# Reshaping an antibody against an ABM domain-containing protein

Our target is an ABM domain-containing protein from Mucilaginibacter: MTLYEFEALNLNEKADAVWRGAFLADREEDGRRIQLYSLPGCYVEVFYDTEANKIVEFRAFSNTQRLAPYLAQINFI

Our starting antibody Fv, numbered sequentially along each chain, is: VH: QVQLQESGPGLVKPSQTLSLTCSFSGFSLSTSDQAVGWIRQPSGKGLEWLAHISYMRRTRYNPSLKSRLTISKDTSKNQVSLKITSVTAADTAVYFCAHNRVPFTFFDYWGQGTLVTVSS VL: DIQMTQSTSSLSASVGDRVTITCRASQSIDGFLNWYQQKPGKAVKLLIYYHSNLQSGVPSRFSGSGSGTDYTLTISSLQQEDFATYFCQQSDGSPWTFGQGTKLEIK

Computed backbone of the complex, before any changes:
């Protein structure tokens, strides 16, 4: 799935695509848990509000420079 | 090949603490997206979510039962435990543990369940 | 708490029938509705997640649809192994809550 194909999906379709993807790493920012997934053709950050127990946002990217916050976790694979 | 299996006492007297264990394979709770939930079903009735535990011991409880519930994990043993204090006949049910991946909000694999009867 | 209502508690049907099971939420749940199958003495099975996504290994005769407060599970051609109890579950709000179930029986 290309980056632009992912961005065209609705919320439930994005959740399904990420469900089928591979979890790589996570980080925490301002009370939100951010989970990184690998999909064919892109990476997706899932923003999760731990208090509301809800997905807040999906951010897809293909630029590998945006992996920088996660590199320590990926190197342990 | 995610598999879960519940174990429990079978019979518990009123006012005692019910202790349940979920043993699982095919995933680890040391991975930040993995979680286990507990769900129960009284005989002939619907399902009731009880508790959920994930990475870094993040716990969630059904608010109606929160004061009586404790969920914990032993990551090295691939086990999750649930305790219910001050049990009554209303706690008689089949108890299930089930796999979840945070932040998704469904249970994709379940154990077969274990019956617990609260009786004097 | 968000209440989930399955208005039909028991439904009789024959092999080959098209069957529809309904589920209503007490408020809009934005498609965060899951369907499960339960057979006596067996582990519960996830069928459909997020109203319309088929779980891996579930036959294509199962489908889900709906929006807002009203959701349906459809079995397009009932098979012998499909006689079971079916539960909906909302996951838009905590606590996650289940419908009371619909038992599908042989006519």
């Amino acid at each position: 799935m290309t980056l632009y194909e992912f961005e065209a999906l609705n919320l439930n379709e994005k959740a399904d695509a990420v469900w089928r993807g591979a979890f790589l790493a996570d980080r925490e920012e301002d009370g939100r848990r951010i989970q990184l997934y690998s999909l064919p053709g892109c990476y997706v950050e899932v923003f999760y509000d731990t208090e509301a127990n809800k997905i807040v946002e999906f951010r897809a990217f293909s630029n590998t420079q945006r992996l920088a916050p996660y590199l320590a976790q990926i190197n342990f694979i | 090949q995610v598999q879960l299996q519940e174990s429990g006492p079978g019979l518990v007297k009123p006012s005692q603490t019910l202790s349940l264990t979920c043993s699982f394979s095919g995933f680890s709770l040391s991975t930040s997206d993995q979680a286990v939930g507990w769900i129960r079903q009284p005989s002939g009735k619907g399902l009731e979510w009880l508790a959920h535990i994930s990475y870094m011991r993040r716990t969630r409880y059904n608010p109606s039962l929160k004061s009586r519930l404790t969920i914990s994990k032993d990551t090295s043993k691939n086990q999750v435990s649930l305790k219910i204090t001050s049990v009554t006949a209303a706690d008689t049910a089949v108890y299930f543990c089930a796999h979840n991946r945070v932040p998704f909000t469904f249970f994709d694999y379940w154990g077969q369940g274990t019956l617990v009867t609260v009786s004097s | 708490d968000i209440q989930m209502t399955q208005s039909t508690s028991s439904l009789s049907a024959s092999v080959g029938d098209r069957v529809t099971i309904t589920c209503r939420a007490s408020q809009s749940i934005d498609g965060f509705l899951n369907w499960y199958q339960q057979k006596p003495g067996k582990a519960v099975k996830l069928l459909i997640y997020y109203h319309s996504n088929l779980q891996s290994g579930v036959p294509s005769r199962f489908s889900g649809s709906g929006s807002g407060t009203d959701y349906t599970l459809t079995i397009s051609s009932l098979q012998q192994e499909d006689f079971a109890t079916y539960f909906c579950q909302q996951s838009d709000g905590s606590p996650w809550t289940f419908g009371q179930g619909t038992k599908l029986e042989i006519k």

Every structure and outcome here is a computed prediction, not a measurement.

## 1. Heavy R101K

We begin in CDR-H3, replacing heavy Arg101 with lysine. The arginine lies against target Trp19 and hydrogen-bonds to its backbone.

The mutant's predicted grip loosens, so the start remains our incumbent, the best design so far. No reliable pose emerges, but since lysine keeps the charge, arginine's flat, hydrogen-bonding guanidinium group probably matters.

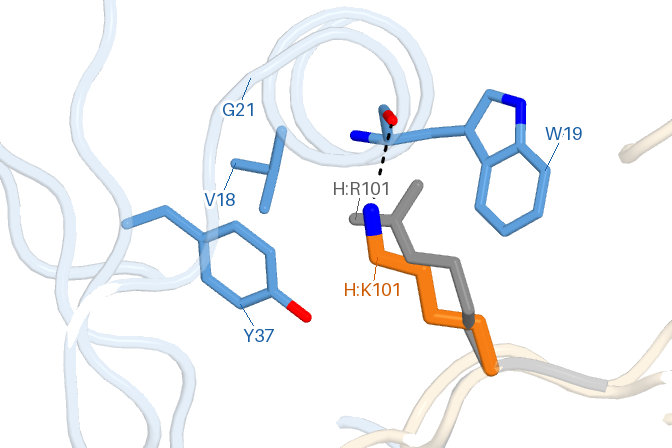
Heavy R101K, old side chain gray and new orange, with target Val18, Trp19, Gly21 and Tyr37 in blue. Only one of the repeated predictions is pictured each time, with dashes for its possible hydrogen bonds; the text counts only contacts that most of the models share.

## 2. Heavy S32G + heavy R60Y

Now take two replacements together. Heavy Ser32 in CDR-H1 hydrogen-bonds to target Asp26, and heavy Arg60 in CDR-H2 to the backbone of target Thr50.

Binding is expected to increase, and both carry forward. The glycine grazes target Phe23, while the tyrosine keeps the backbone bond and rests against target Asn53. Heavy Asp33 and Tyr55 gain hydrogen bonds to target Tyr37 and Asp26, respectively. The loops may fit better, though we cannot credit either replacement alone.

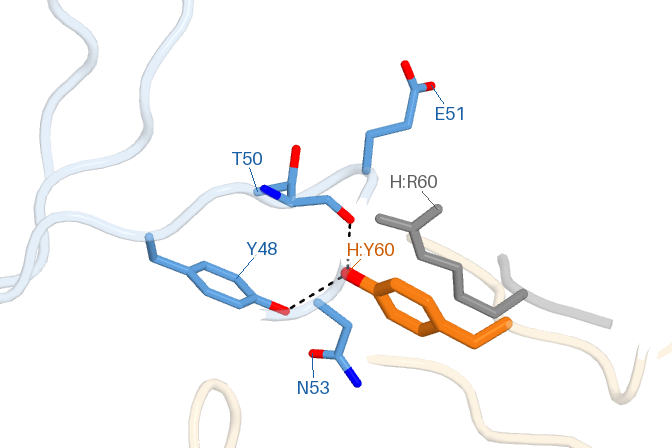
Heavy R60Y with target Tyr48, Thr50, Glu51 and Asn53.

## 3. Heavy R101S + light Y50R

Heavy Arg101, on target Trp19, becomes serine, while light Tyr50, touching target Ala15 from CDR-L2, becomes arginine.

This form is predicted to perform far worse than the incumbent, and it cannot be placed confidently. Losing two flat groups against the target's helix is a plausible cause, but their effects are entangled.

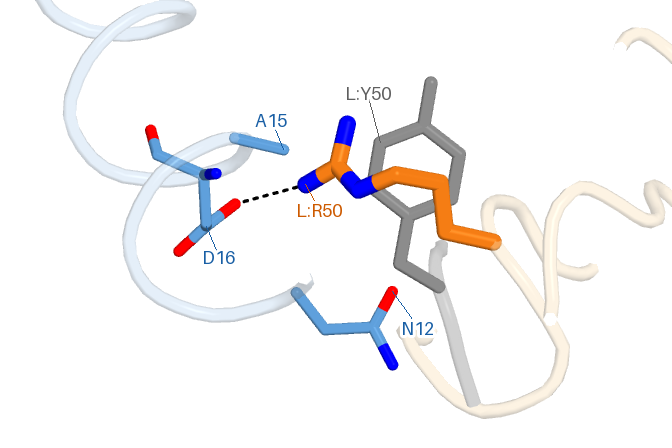
Light Y50R with target Asn12, Ala15 and Asp16.

## 4. Heavy D33V

Heavy Asp33 in CDR-H1 touches target Phe23 and Tyr37, hydrogen-bonding to the latter. What happens with valine?

The modelled grip loosens sharply. We have no trustworthy pose, but valine's side chain cannot hydrogen-bond, which suggests that the polar link matters.

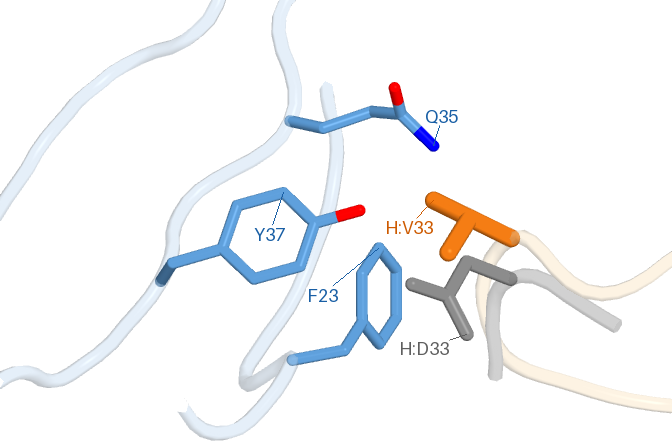
Heavy D33V, laid onto the incumbent's pose, with target Phe23, Gln35 and Tyr37.

## 5. Heavy P103F

Heavy Pro103 in CDR-H3 sits against the target's strand residues Gln35, Tyr48 and Ile55. Here it becomes phenylalanine.

Binding is expected to decrease. Yet the ring keeps those partners and adds target Arg33 and Val46. Contacts alone don't explain the loss; perhaps proline's rigidity holds the loop in shape.

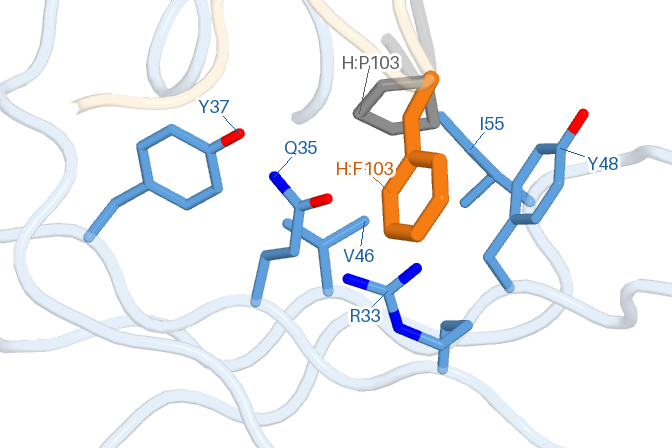
Heavy P103F with target Arg33, Gln35, Tyr37, Val46, Tyr48 and Ile55.

## 6. Heavy P103T

The same proline, on the same strands, now becomes threonine.

This form also performs worse than the incumbent in the prediction. Threonine hydrogen-bonds to target Gln35 and touches target Val46, Tyr48 and Ile55. A large aromatic and a small polar residue both fall short, again pointing toward proline's constrained backbone.

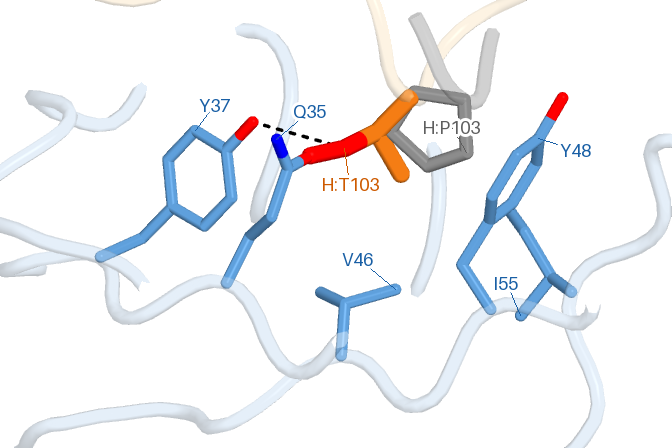
Heavy P103T with target Gln35, Tyr37, Val46, Tyr48 and Ile55.

## 7. Heavy V102I

Next door, heavy Val102 becomes isoleucine. The valine leans on target Tyr48, and its backbone hydrogen-bonds to target Gln35 and Tyr37.

The predicted grip neither tightens nor loosens, so valine stays. Isoleucine makes the same contacts, and its extra carbon apparently adds little.

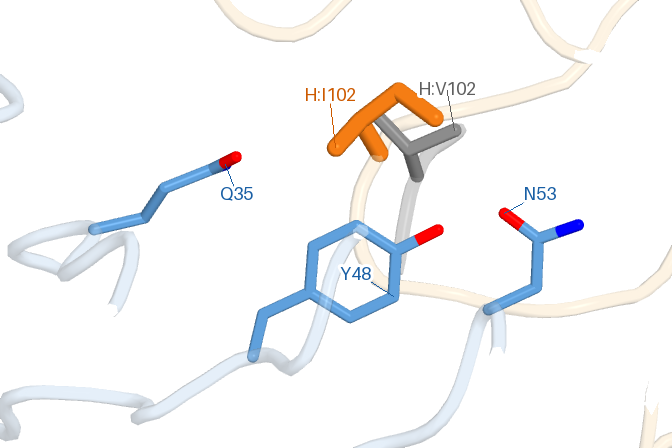
Heavy V102I with target Gln35, Tyr48 and Asn53.

## 8. Heavy G32M

Heavy Gly32, which only brushes target Phe23, becomes methionine.

We expect binding to fall below the incumbent's. Methionine reaches target Phe23 and Gln73, but heavy Asp33 loses its packing and hydrogen bond with target Tyr37. Bulk here may displace a more valuable neighbour.

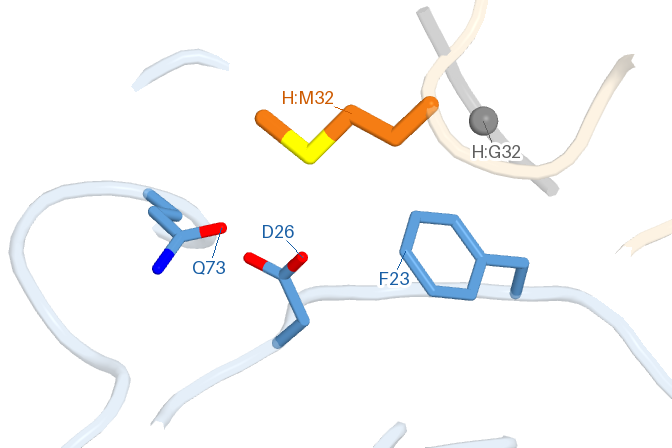
Heavy G32M with target Phe23, Asp26 and Gln73.

## 9. Light Y49L

In the framework, light Tyr49 becomes leucine. The tyrosine touches target Asp16 and Trp19, hydrogen-bonding to the aspartate.

This form is predicted to outperform the incumbent and takes its place. Leucine gives up that bond but stays against target Trp19. Light Tyr50 now contacts target Asp16, light His51 hydrogen-bonds to target Asn12, and the backbone of light Leu54 bonds to target Arg20. The smaller side chain may let CDR-L2 settle against the helix.

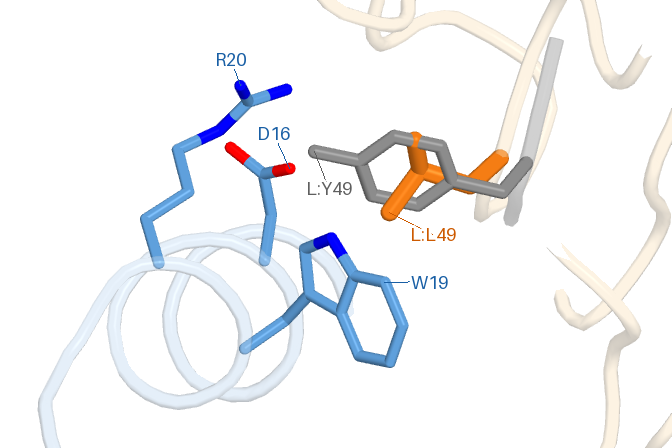
Light Y49L with target Asp16, Trp19 and Arg20.

## 10. Light D92S

Light Asp92 in CDR-L3 holds target Lys54 through a salt bridge and a backbone hydrogen bond. Suppose it becomes serine.

The computed grip is about unchanged, and aspartate stays. Serine scarcely reaches the lysine, while contacts elsewhere are both gained and lost. The salt bridge seems dispensable.

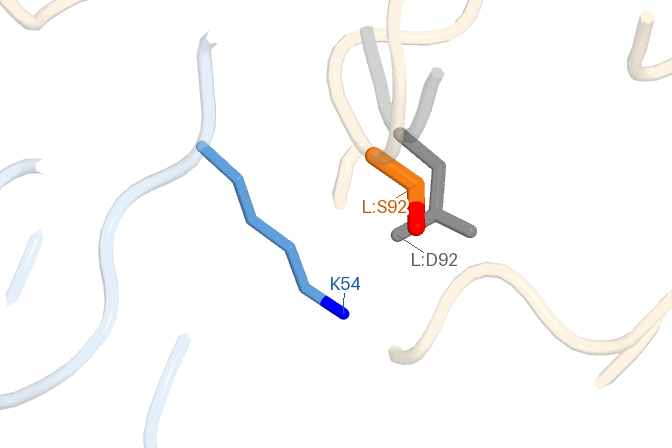
Light D92S with target Lys54.

## 11. Heavy R58G

Heavy Arg58 in CDR-H2 becomes glycine. The arginine lies along a target loop, hydrogen-bonding to its Thr50 backbone and forming a salt bridge with its Glu51.

Binding is expected to decrease. Glycine makes no lasting contact, and hydrogen bonds to target Asn53 and Asn12 also disappear. Arginine's reach and charge probably help anchor this loop.

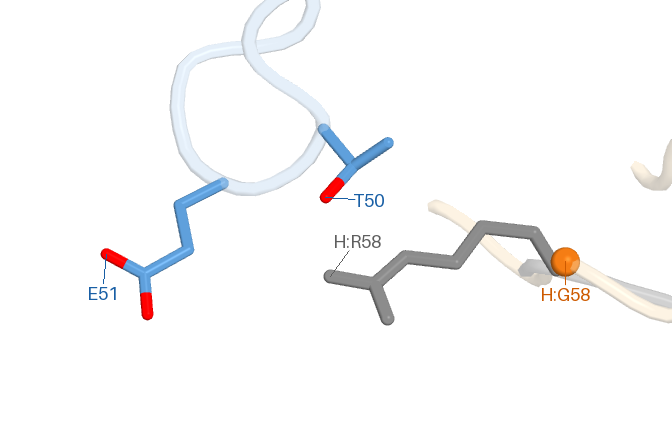
Heavy R58G with target Thr50 and Glu51.

## 12. Heavy D33K

We return to heavy Asp33, beside target Phe23 and bonded to target Tyr37, this time with lysine.

The prediction puts this form below the incumbent. Lysine retains target Phe23 but loses target Tyr37. Together with the valine mutant, this suggests that the site prefers a short hydrogen-bond acceptor.

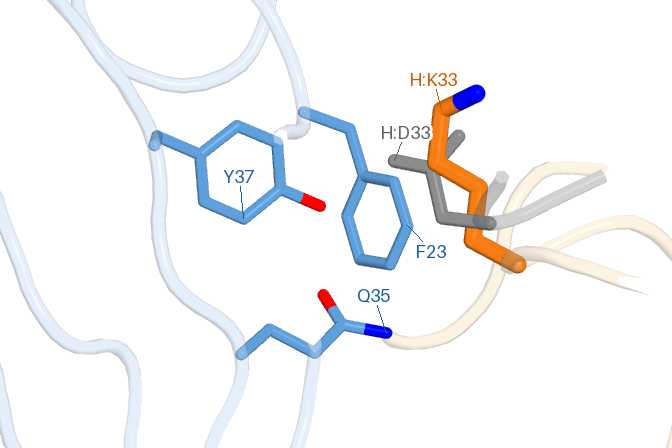
Heavy D33K with target Phe23, Gln35 and Tyr37.

## 13. Heavy V102Y

Heavy Val102, whose backbone currently hydrogen-bonds to target Gln35, becomes tyrosine.

The predicted grip loosens greatly. Tyrosine lies against target Gln35 and Tyr48 and adds a backbone bond to target Tyr37. However, heavy His52 and Tyr60 lose hydrogen bonds to target Asn53 and Thr50, and heavy Arg58 approaches the like-charged target Arg33. Unlike isoleucine, the ring may be large enough to disturb how CDR-H2 sits.

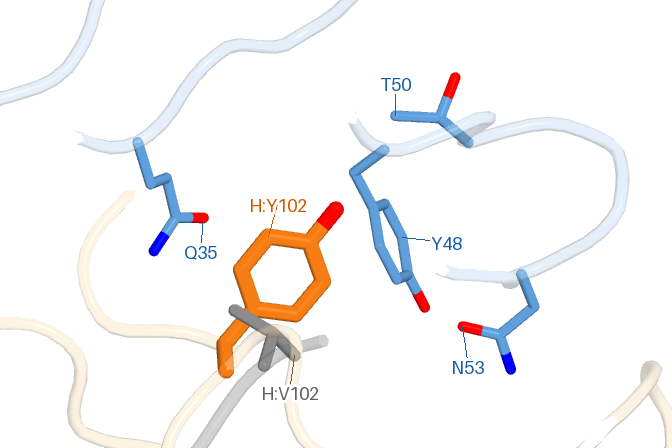
Heavy V102Y with target Gln35, Tyr48, Thr50 and Asn53.

## 14. Light P95S

Light Pro95 in CDR-L3 has no persistent contact with the target. It becomes serine.

Binding is expected to increase, giving us a new incumbent. Serine makes no stable contact either, and heavy His52 and Arg58 each lose an interaction. The contacts don't explain this gain, though an indirect effect on loop shape is possible.

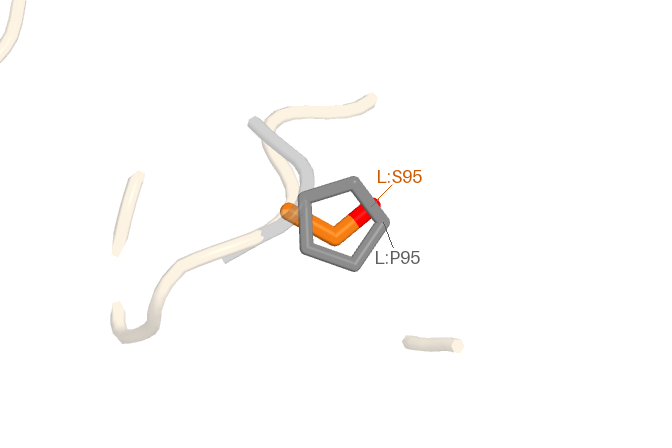
Light P95S, with no target residue close enough to draw.

## 15. Light D92S

Light Asp92 again becomes serine, now in an incumbent where the aspartate has no regular target partner.

This form is predicted to perform on a par with the incumbent, so aspartate remains. Serine's backbone hydrogen-bonds to target Lys54, apparently to little effect.

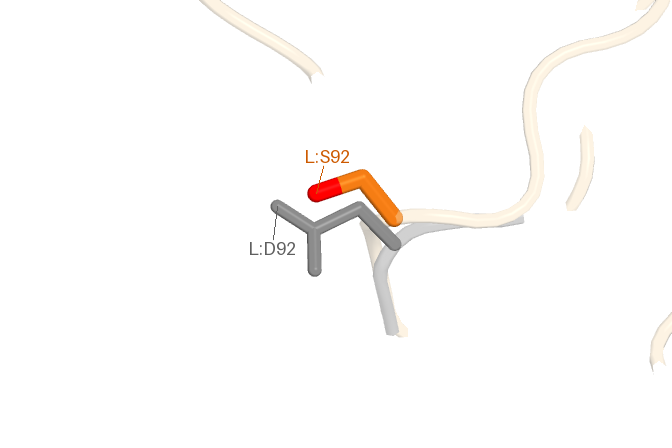
Light D92S, with no target residue near enough to show.

## What this target wants

Our best design carries heavy S32G + heavy R60Y + light Y49L + light P95S. Its interface is confidently modelled, and it is predicted to bind far better than the start.

Here is its sequence: VH: QVQLQESGPGLVKPSQTLSLTCSFSGFSLSTGDQAVGWIRQPSGKGLEWLAHISYMRRTYYNPSLKSRLTISKDTSKNQVSLKITSVTAADTAVYFCAHNRVPFTFFDYWGQGTLVTVSS VL: DIQMTQSTSSLSASVGDRVTITCRASQSIDGFLNWYQQKPGKAVKLLILYHSNLQSGVPSRFSGSGSGTDYTLTISSLQQEDFATYFCQQSDGSSWTFGQGTKLEIK

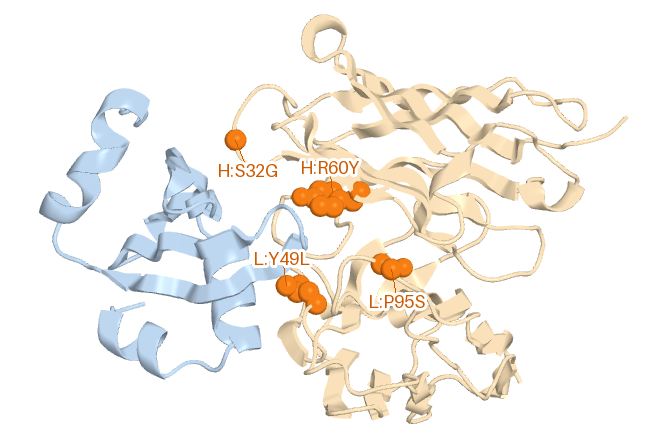
The final complex, target pale blue and binder pale orange, with side chains that differ from the start as orange spheres.

So what do the predictions favor? In CDR-H3, they favor heavy Arg101 against target Trp19, which heavy Phe104 and Phe106 also touch. Against the target's strands, they favor valine or isoleucine at heavy 102 and proline at heavy 103.

Around that core, they favor heavy Asp33 bonding to target Tyr37, heavy Arg58 reaching target Thr50 and Glu51, and heavy Gly32 paired with heavy Tyr60. On the light chain, they prefer Leu49 beside the target's helix and Ser95 in CDR-L3, while position 92 accepts aspartate or serine.

They discourage bulk at heavy 32 and 102, and giving up heavy Asp33, Arg58, Arg101 or Pro103. A side chain that touches more of this target can still weaken predicted binding, so judge each replacement across the whole interface.